# Redesigning a minibinder for Mediator subunit 11

The target is Mediator of RNA polymerase II transcription subunit 11 from Geotrichum candidum: MAIEDVEKRLSALHELDKKIIQLLETASASINHLKAGKTAPDMLASQQAREKFSTAVAQYYRTLEDVTVGVRREILLLNNVSKDKVLPISIVPKAEWVGHVKEEETWREVDALLEKSD

The starting binder has 66 residues: MSEEAKKFLEALKNGEDLSLEELVDGLAAVLLDMIKEIDASEEDIEIFKKGYERTKELVKEMEEAS

Predicted starting complex, target first:
């Protein structure tokens, strides 16, 4: 197994982690559109919010399918590279994710969801 | 937010290993809690439940194909 193949697998896992966070963002956006429709001041605003809701839901499901297929593919490829047991999927690389500035904005959405549960 | 959803989000934040089924179930739990928070109609809730059920079917089909 070439080093380049290992790097490709790690990069693919990293992109899947980003998409998983994107799922949470898209779900939040869908909910916000639905909420806007419920509080809309008139029928036109309500209809526009429902259209945005439908679009966001479609995007959510497309991303969800991509993640599901991609995760399964990476499990199979890792089994082929490693002769050990099937490794559990690591959704987020440990400390390296915490240090990336652009990804901090994504994690703020997760923190906001956790704070709302209080 | 349910304890299941909180545990899942903390697992994501901490980079804990998750199986494919745990991932799918956790995403569904978070989504359901968010929908309940805004008192969404049963019709809107059903849209999201269909997505969850379709994803569970996809996972099973991929396991059977291997």
């Amino acid at each position: 197994m070439a080093i380049e193949d290992v790097e490709k697998r790690l990069s693919a896992l990293h992109e899947l982690d980003k998409k998983i966070i994107q799922l949470l963002e898209t779900a939040s956006a869908s909910i916000n559109h639905l909420k806007a429709g419920k509080t809309a001041p008139d029928m036109l605003a309500s209809q526009q919010a429902r259209e945005k809701f439908s679009t966001a839901v479609a995007q959510y499901y497309r991303t969800l399918e991509d993640v599901t297929v991609g995760v399964r593919r990476e499990i199979l490829l890792l089994n082929n590279v490693s002769k050990d047991k099937v490794l559990p999927i690591s959704i987020v690389p440990k400390a390296e994710w915490v240090g990336h500035v652009k990804e901090e904005e994504t994690w703020r959405e997760v923190d906001a969801l956790l704070e709302k549960s209080d | 937010m349910s304890e299941e959803a909180k545990k899942f989000l903390e697992a994501l934040k901490n980079g804990e290993d998750l199986s494919l089924e745990e991932l799918v179930d956790g995403l569904a739990a978070v989504l359901l809690d968010m929908i309940k928070e805004i008192d969404a109609s049963e019709e809107d809730i059903e849209i999201f439940k269909k997505g969850y059920e379709r994803t569970k079917e996809l996972v099973k089909e991929m396991e059977e194909a291997s």

The site is mostly helical, with nonpolar target residues such as I20, Y61 and W107 among charged ones such as K38, R62 and D111. Every structure and binding outcome here is computed, not measured. Each variant is compared with the baseline, the best design so far.

## G15→L, L18→I and L23→K

Problem: Is any binding penalty predicted from these changes?

Solution: Yes, a penalty. Binder loop residues G15 and L18 only graze the target, while L23 in helix 2 rests against target I20. The variant has no reliable modelled placement. Putting a charge beside I20 may be costly, but the combination hides which change matters.

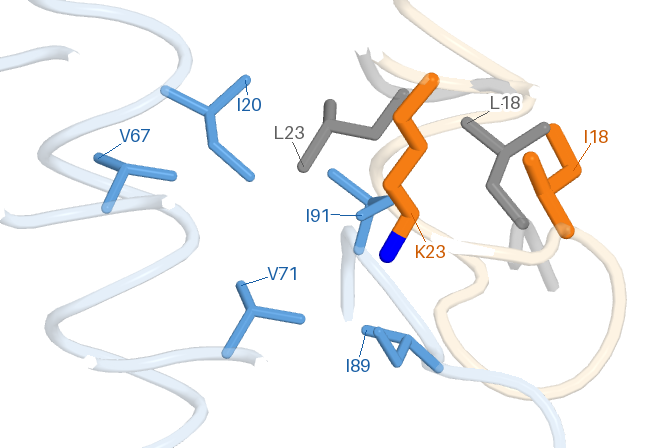
L23→K and L18→I, overlaid on the earlier design's pose near target I20, V71 and I89, with old side chains gray, new ones orange and target residues blue. Here and below, any dashes link polar atoms that lie close in one sampled model; the text follows the consensus of the predictions, so the two can differ.

## M1→F

Problem: Does M1→F improve predicted binding, or is it a liability?

Solution: Neither; it is about neutral. At the binder's N-terminus, both side chains meet target L113 and S117, so the ring seems to offer little extra. The baseline keeps M1.

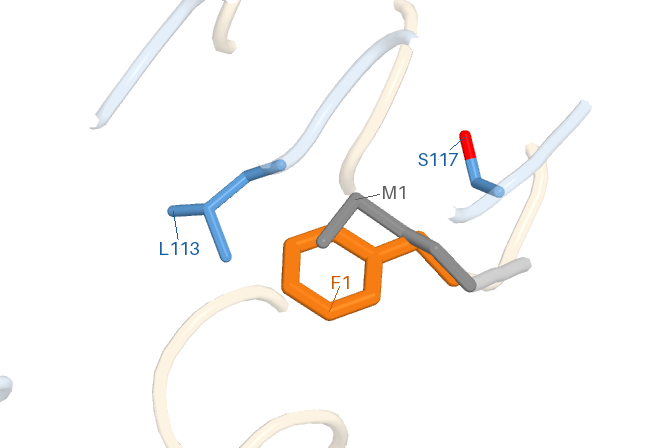
M1→F beside target L113 and S117.

## L20→D

Problem: Quick sanity check on L20→D: predicted gain, loss, or wash?

Solution: Loss. Binder L20 in helix 2 lies against target V71, and with aspartate the binder's position becomes uncertain. A carboxylate is probably hard to accommodate against this nonpolar surface.

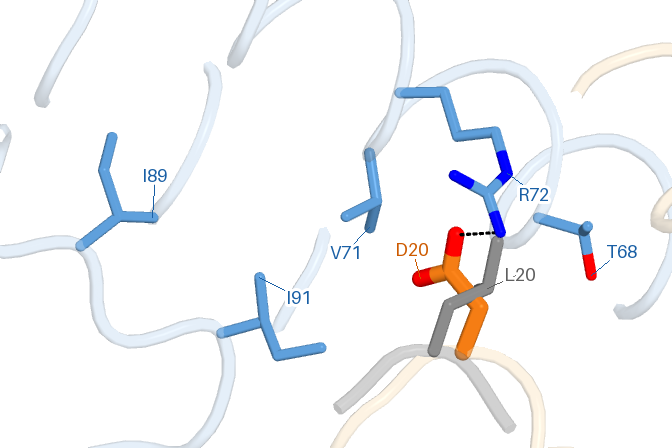
L20→D near target T68, V71 and R72.

## L9→F

Problem: Is L9→F expected to make this a better binder?

Solution: No, a worse one. Binder L9 in helix 1 nestles among target V110, L113 and L114. Phenylalanine is also nonpolar, yet yields no dependable complex, suggesting that its larger, rigid ring fits poorly.

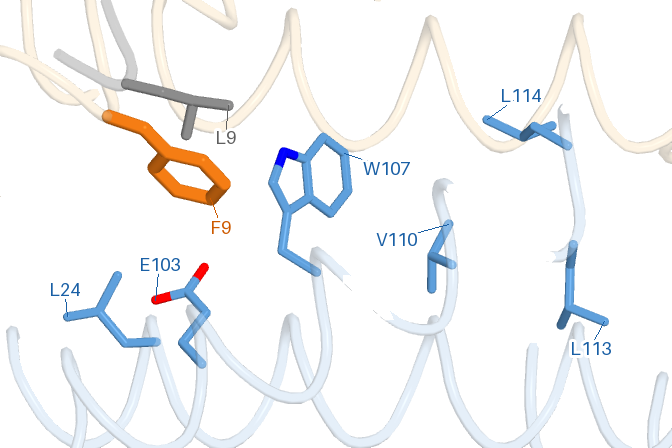
L9→F near target V110, L113 and L114.

## L23→M

Problem: Predict the outcome of L23→M on complex formation.

Solution: Complex formation is predicted to be disfavoured. Binder L23 touches target I20, but methionine leaves the docking unresolved. Since this replacement is uncharged, leucine's branched shape may matter as well as its greasiness.

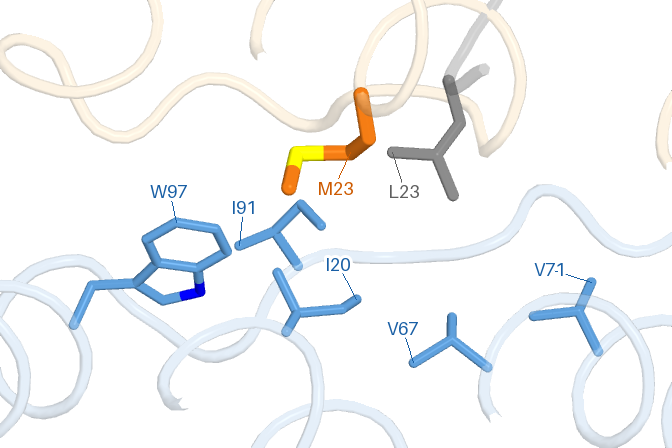
L23→M near target I20, V67 and V71.

## K13→R, I38→N and G51→E

Problem: Do these changes carry a predicted binding penalty?

Solution: None; together they are a bonus. Binder R13 retains lysine's contact with target W107 and salt bridge to D111. In the binder's loop, N38 gives up isoleucine's packing against target I31, L34 and K35 but keeps the backbone hydrogen bond to K38. Binder E51 in helix 3 lies along target Y61, which glycine hardly reaches, and may also steady the helix. No change can be credited alone, and all three enter the baseline.

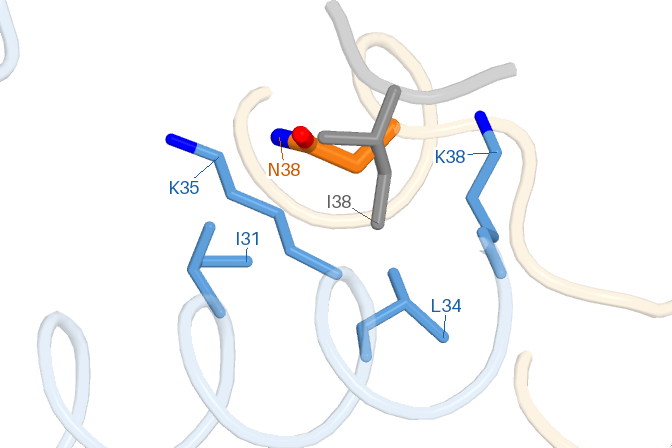
I38→N near target I31, L34, K35 and K38.

## L12→M

Problem: Is L12→M a predicted improvement or a liability?

Solution: A liability. Binder L12 in helix 1 reaches target I20, I91, V92 and W107, whereas methionine holds only I20 and W107. Binder L23 also loses target I20. Despite new contacts in helix 3, leucine appears to fill this nonpolar patch better.

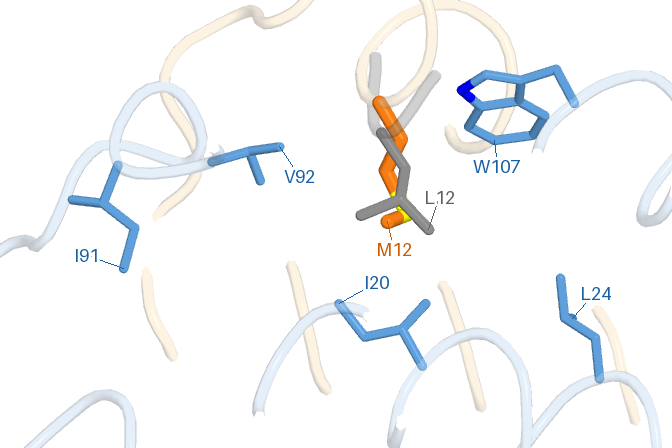
L12→M near target I20, I91, V92 and W107.

## L20→H

Problem: A quick check on L20→H: gain, loss, or wash in predicted binding?

Solution: A large loss. In this baseline, binder L20 sits against target T68 and V71. With histidine, no trustworthy arrangement emerges, perhaps because a polar ring cannot reproduce leucine's packing.

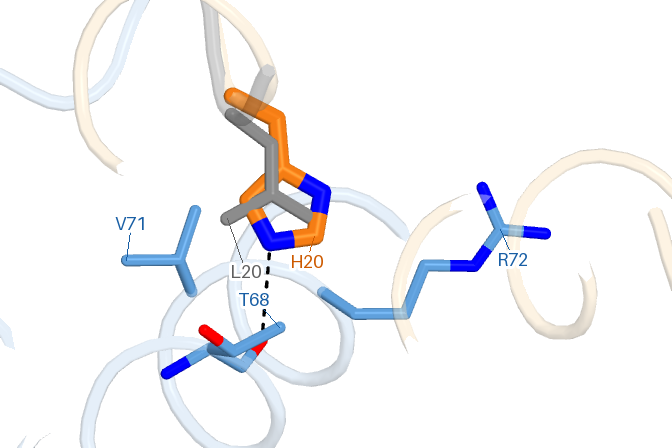
L20→H near target T68, V71 and R72.

## L20→N

Problem: Does L20→N make a better binder in the prediction?

Solution: No, a far worse one. Asparagine is near leucine's size and uncharged, yet the binder again has no clear placement. Taken with aspartate and histidine, this suggests that target T68 and V71 need a nonpolar partner.

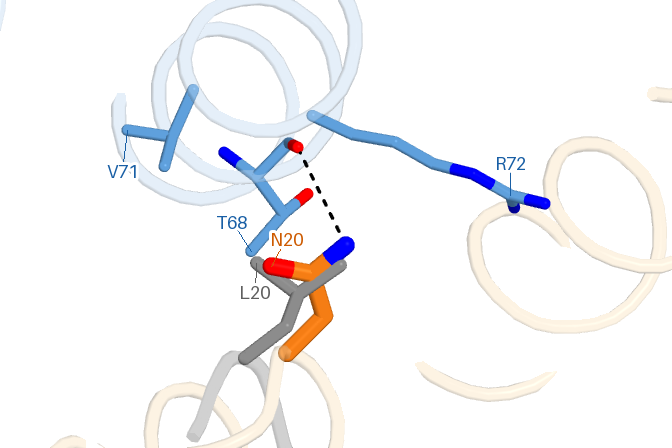
L20→N near target T68, V71 and R72.

## E10→R

Problem: How is E10→R predicted to affect complex formation?

Solution: It is predicted to favour it. Binder E10 has no lasting target contact in this baseline, while arginine reaches target L114. Binder K6, L9 and R13 also gain contacts with target S117, L113 and V110, respectively. A long, positive side chain plausibly suits this stretch, which includes acidic D111 and D118. R10 joins the baseline.

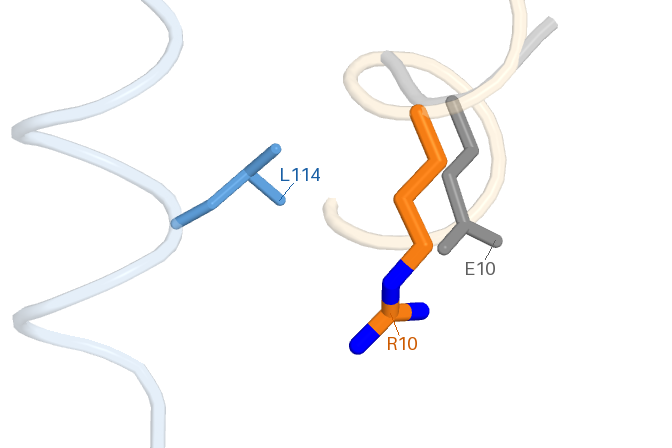
E10→R beside target L114.

## R10→Q, R13→K and E43→Y

Problem: Is there a modelled binding penalty from this combination?

Solution: Yes, a large one. Binder Q10 only brushes target L114, where arginine packs. Binder K13 keeps target W107 and D111 but loses V110. In binder helix 3, Y43 still touches target R50 but cannot form glutamate's salt bridge. Any of these losses could contribute.

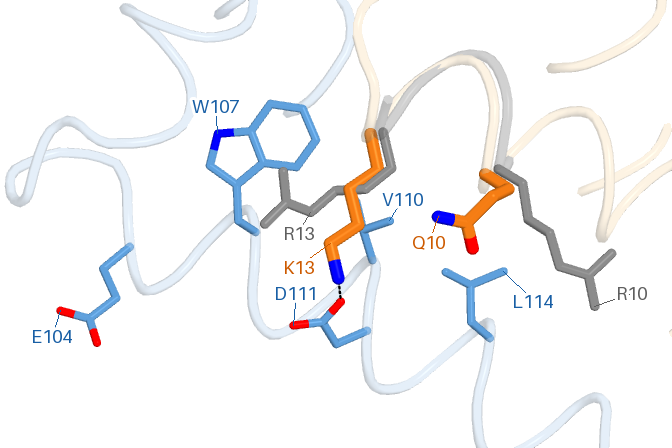
R13→K and R10→Q near target W107, V110, D111 and L114.

## R13→K, E16→Y and V59→I

Problem: Do these changes improve expected binding, or are they a liability?

Solution: They are a serious liability. Binder K13 again loses target V110. In the binder's loop, E16 skims target S90, and tyrosine finds no steady partner. Binder I59 in helix 3 meets target T68 more fully than valine does. R13→K is a suspect, since it recurs from the previous variant, but it is never tested alone.

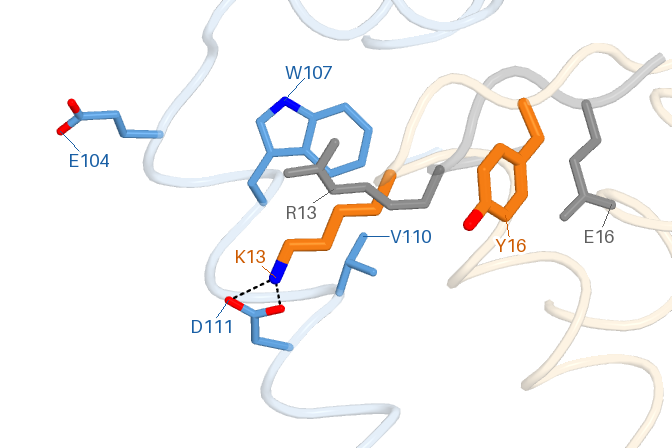
R13→K and E16→Y, with target E104, W107, V110 and D111.

## L12→K, D39→L and V59→I

Problem: Sanity check on this set: computed gain, loss, or wash?

Solution: A large loss. In the baseline, binder L12 contacts target I20 and W107, binder D39 makes a backbone hydrogen bond with target K38, and binder V59 just reaches target T68. The variant cannot be placed reliably. Lysine in a nonpolar patch is a plausible cause, though the other changes may share the blame.

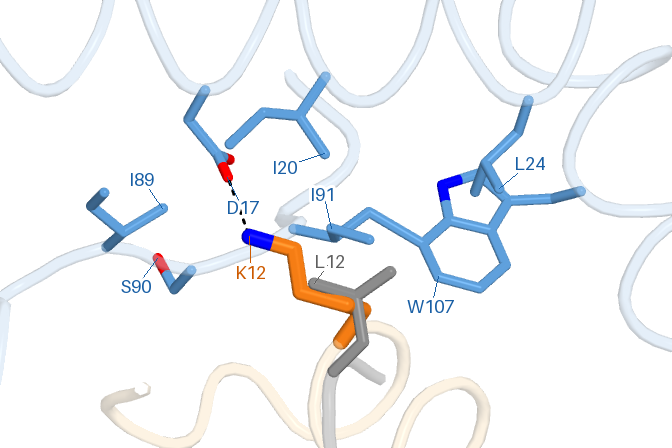
L12→K near target I20, L24, I91 and W107.

## Y52→R

Problem: Should Y52→R give a better binder, as modelled?

Solution: No, a much worse one. Both side chains reach target Y61 from binder helix 3, and the only contact lost is between binder R13 and target V110. The contacts do little to explain so large a drop. Tyrosine may offer aromatic packing that arginine cannot match.

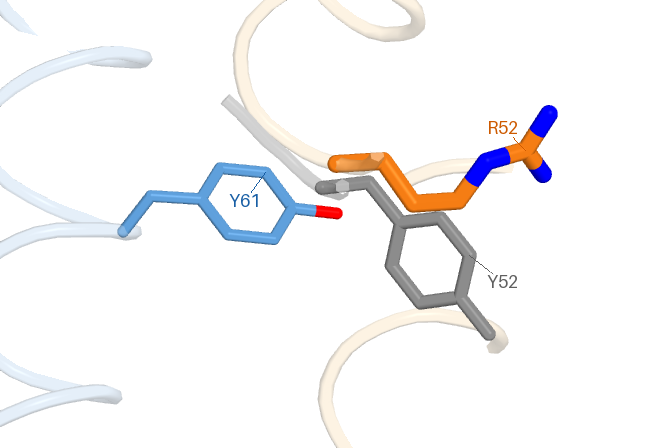
Y52→R beside target Y61.

## F48→H

Problem: Predict what F48→H does to complex formation.

Solution: Complex formation is predicted to be strongly favoured. In binder helix 3, histidine preserves phenylalanine's packing against target Y61 and adds a hydrogen bond to it. Binder V24 and A28 gain contacts with target L64 and Y61, and binder T55 hydrogen-bonds to target E65. A smaller, polar ring may let both helices settle more closely. H48 joins the baseline.

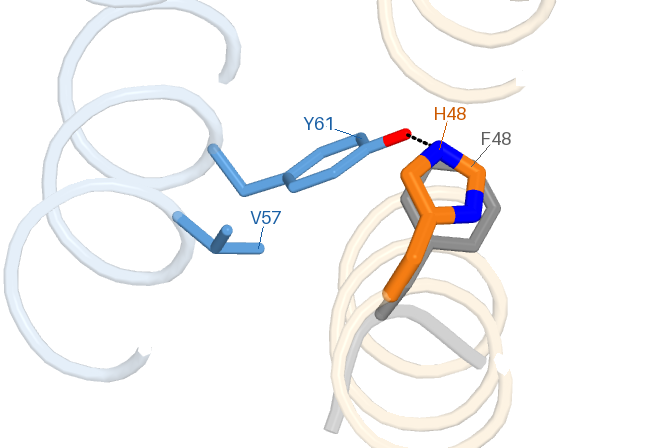
F48→H beside target V57 and Y61.

## D17→P

Problem: Any predicted binding penalty from D17→P?

Solution: None, and no real bonus either. Binder loop residue D17 has no consistent partner in this baseline. Proline touches target P88, but this contact seems to add little, and D17 stays.

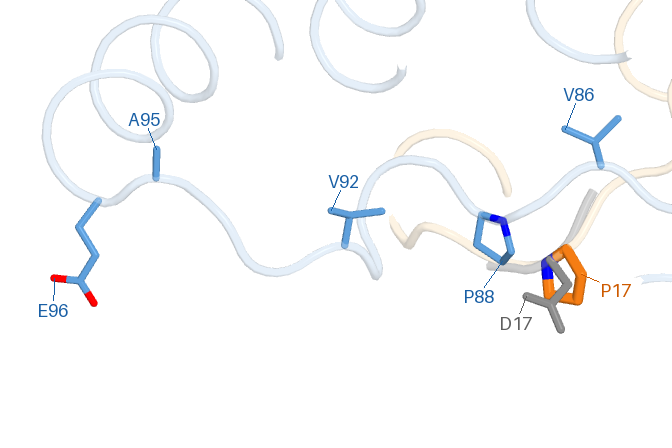
D17→P near target V86, P88 and V92.

## What this target wants

The best design carries E10→R, K13→R, I38→N, F48→H and G51→E. Its modelled interface is confident, and its predicted binding is far better than at the start.

Its sequence is: MSEEAKKFLRALRNGEDLSLEELVDGLAAVLLDMIKENDASEEDIEIHKKEYERTKELVKEMEEAS

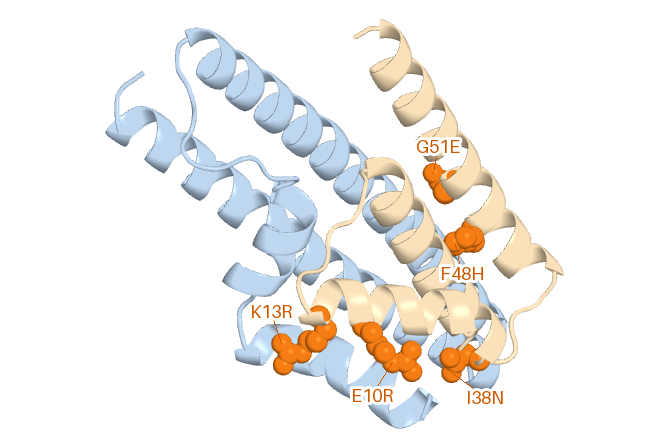
The final complex, with the target pale blue, the binder pale orange and side chains that differ from the start as orange spheres.

The predictions favour leucine at binder positions 9, 12, 20 and 23, facing nonpolar target residues including V110, W107, V71 and I20. They argue against polar side chains at 20, and even against nonpolar swaps such as phenylalanine at 9 or methionine at 12 and 23.

Along the target's last helix, they favour arginine at binder position 10 and, less certainly, at 13. In the final model, R10 forms a salt bridge with target D118, and R13 with target E104 and D111.

Around target Y61, they favour a hydrogen-bonding histidine at binder position 48 and tyrosine over arginine at 52. Binder E51 pairs with target R62, and binder E43 may help through target R50, though neither is tested alone. Binder positions 1 and 17 tolerate the replacements tried, with no clear predicted gain.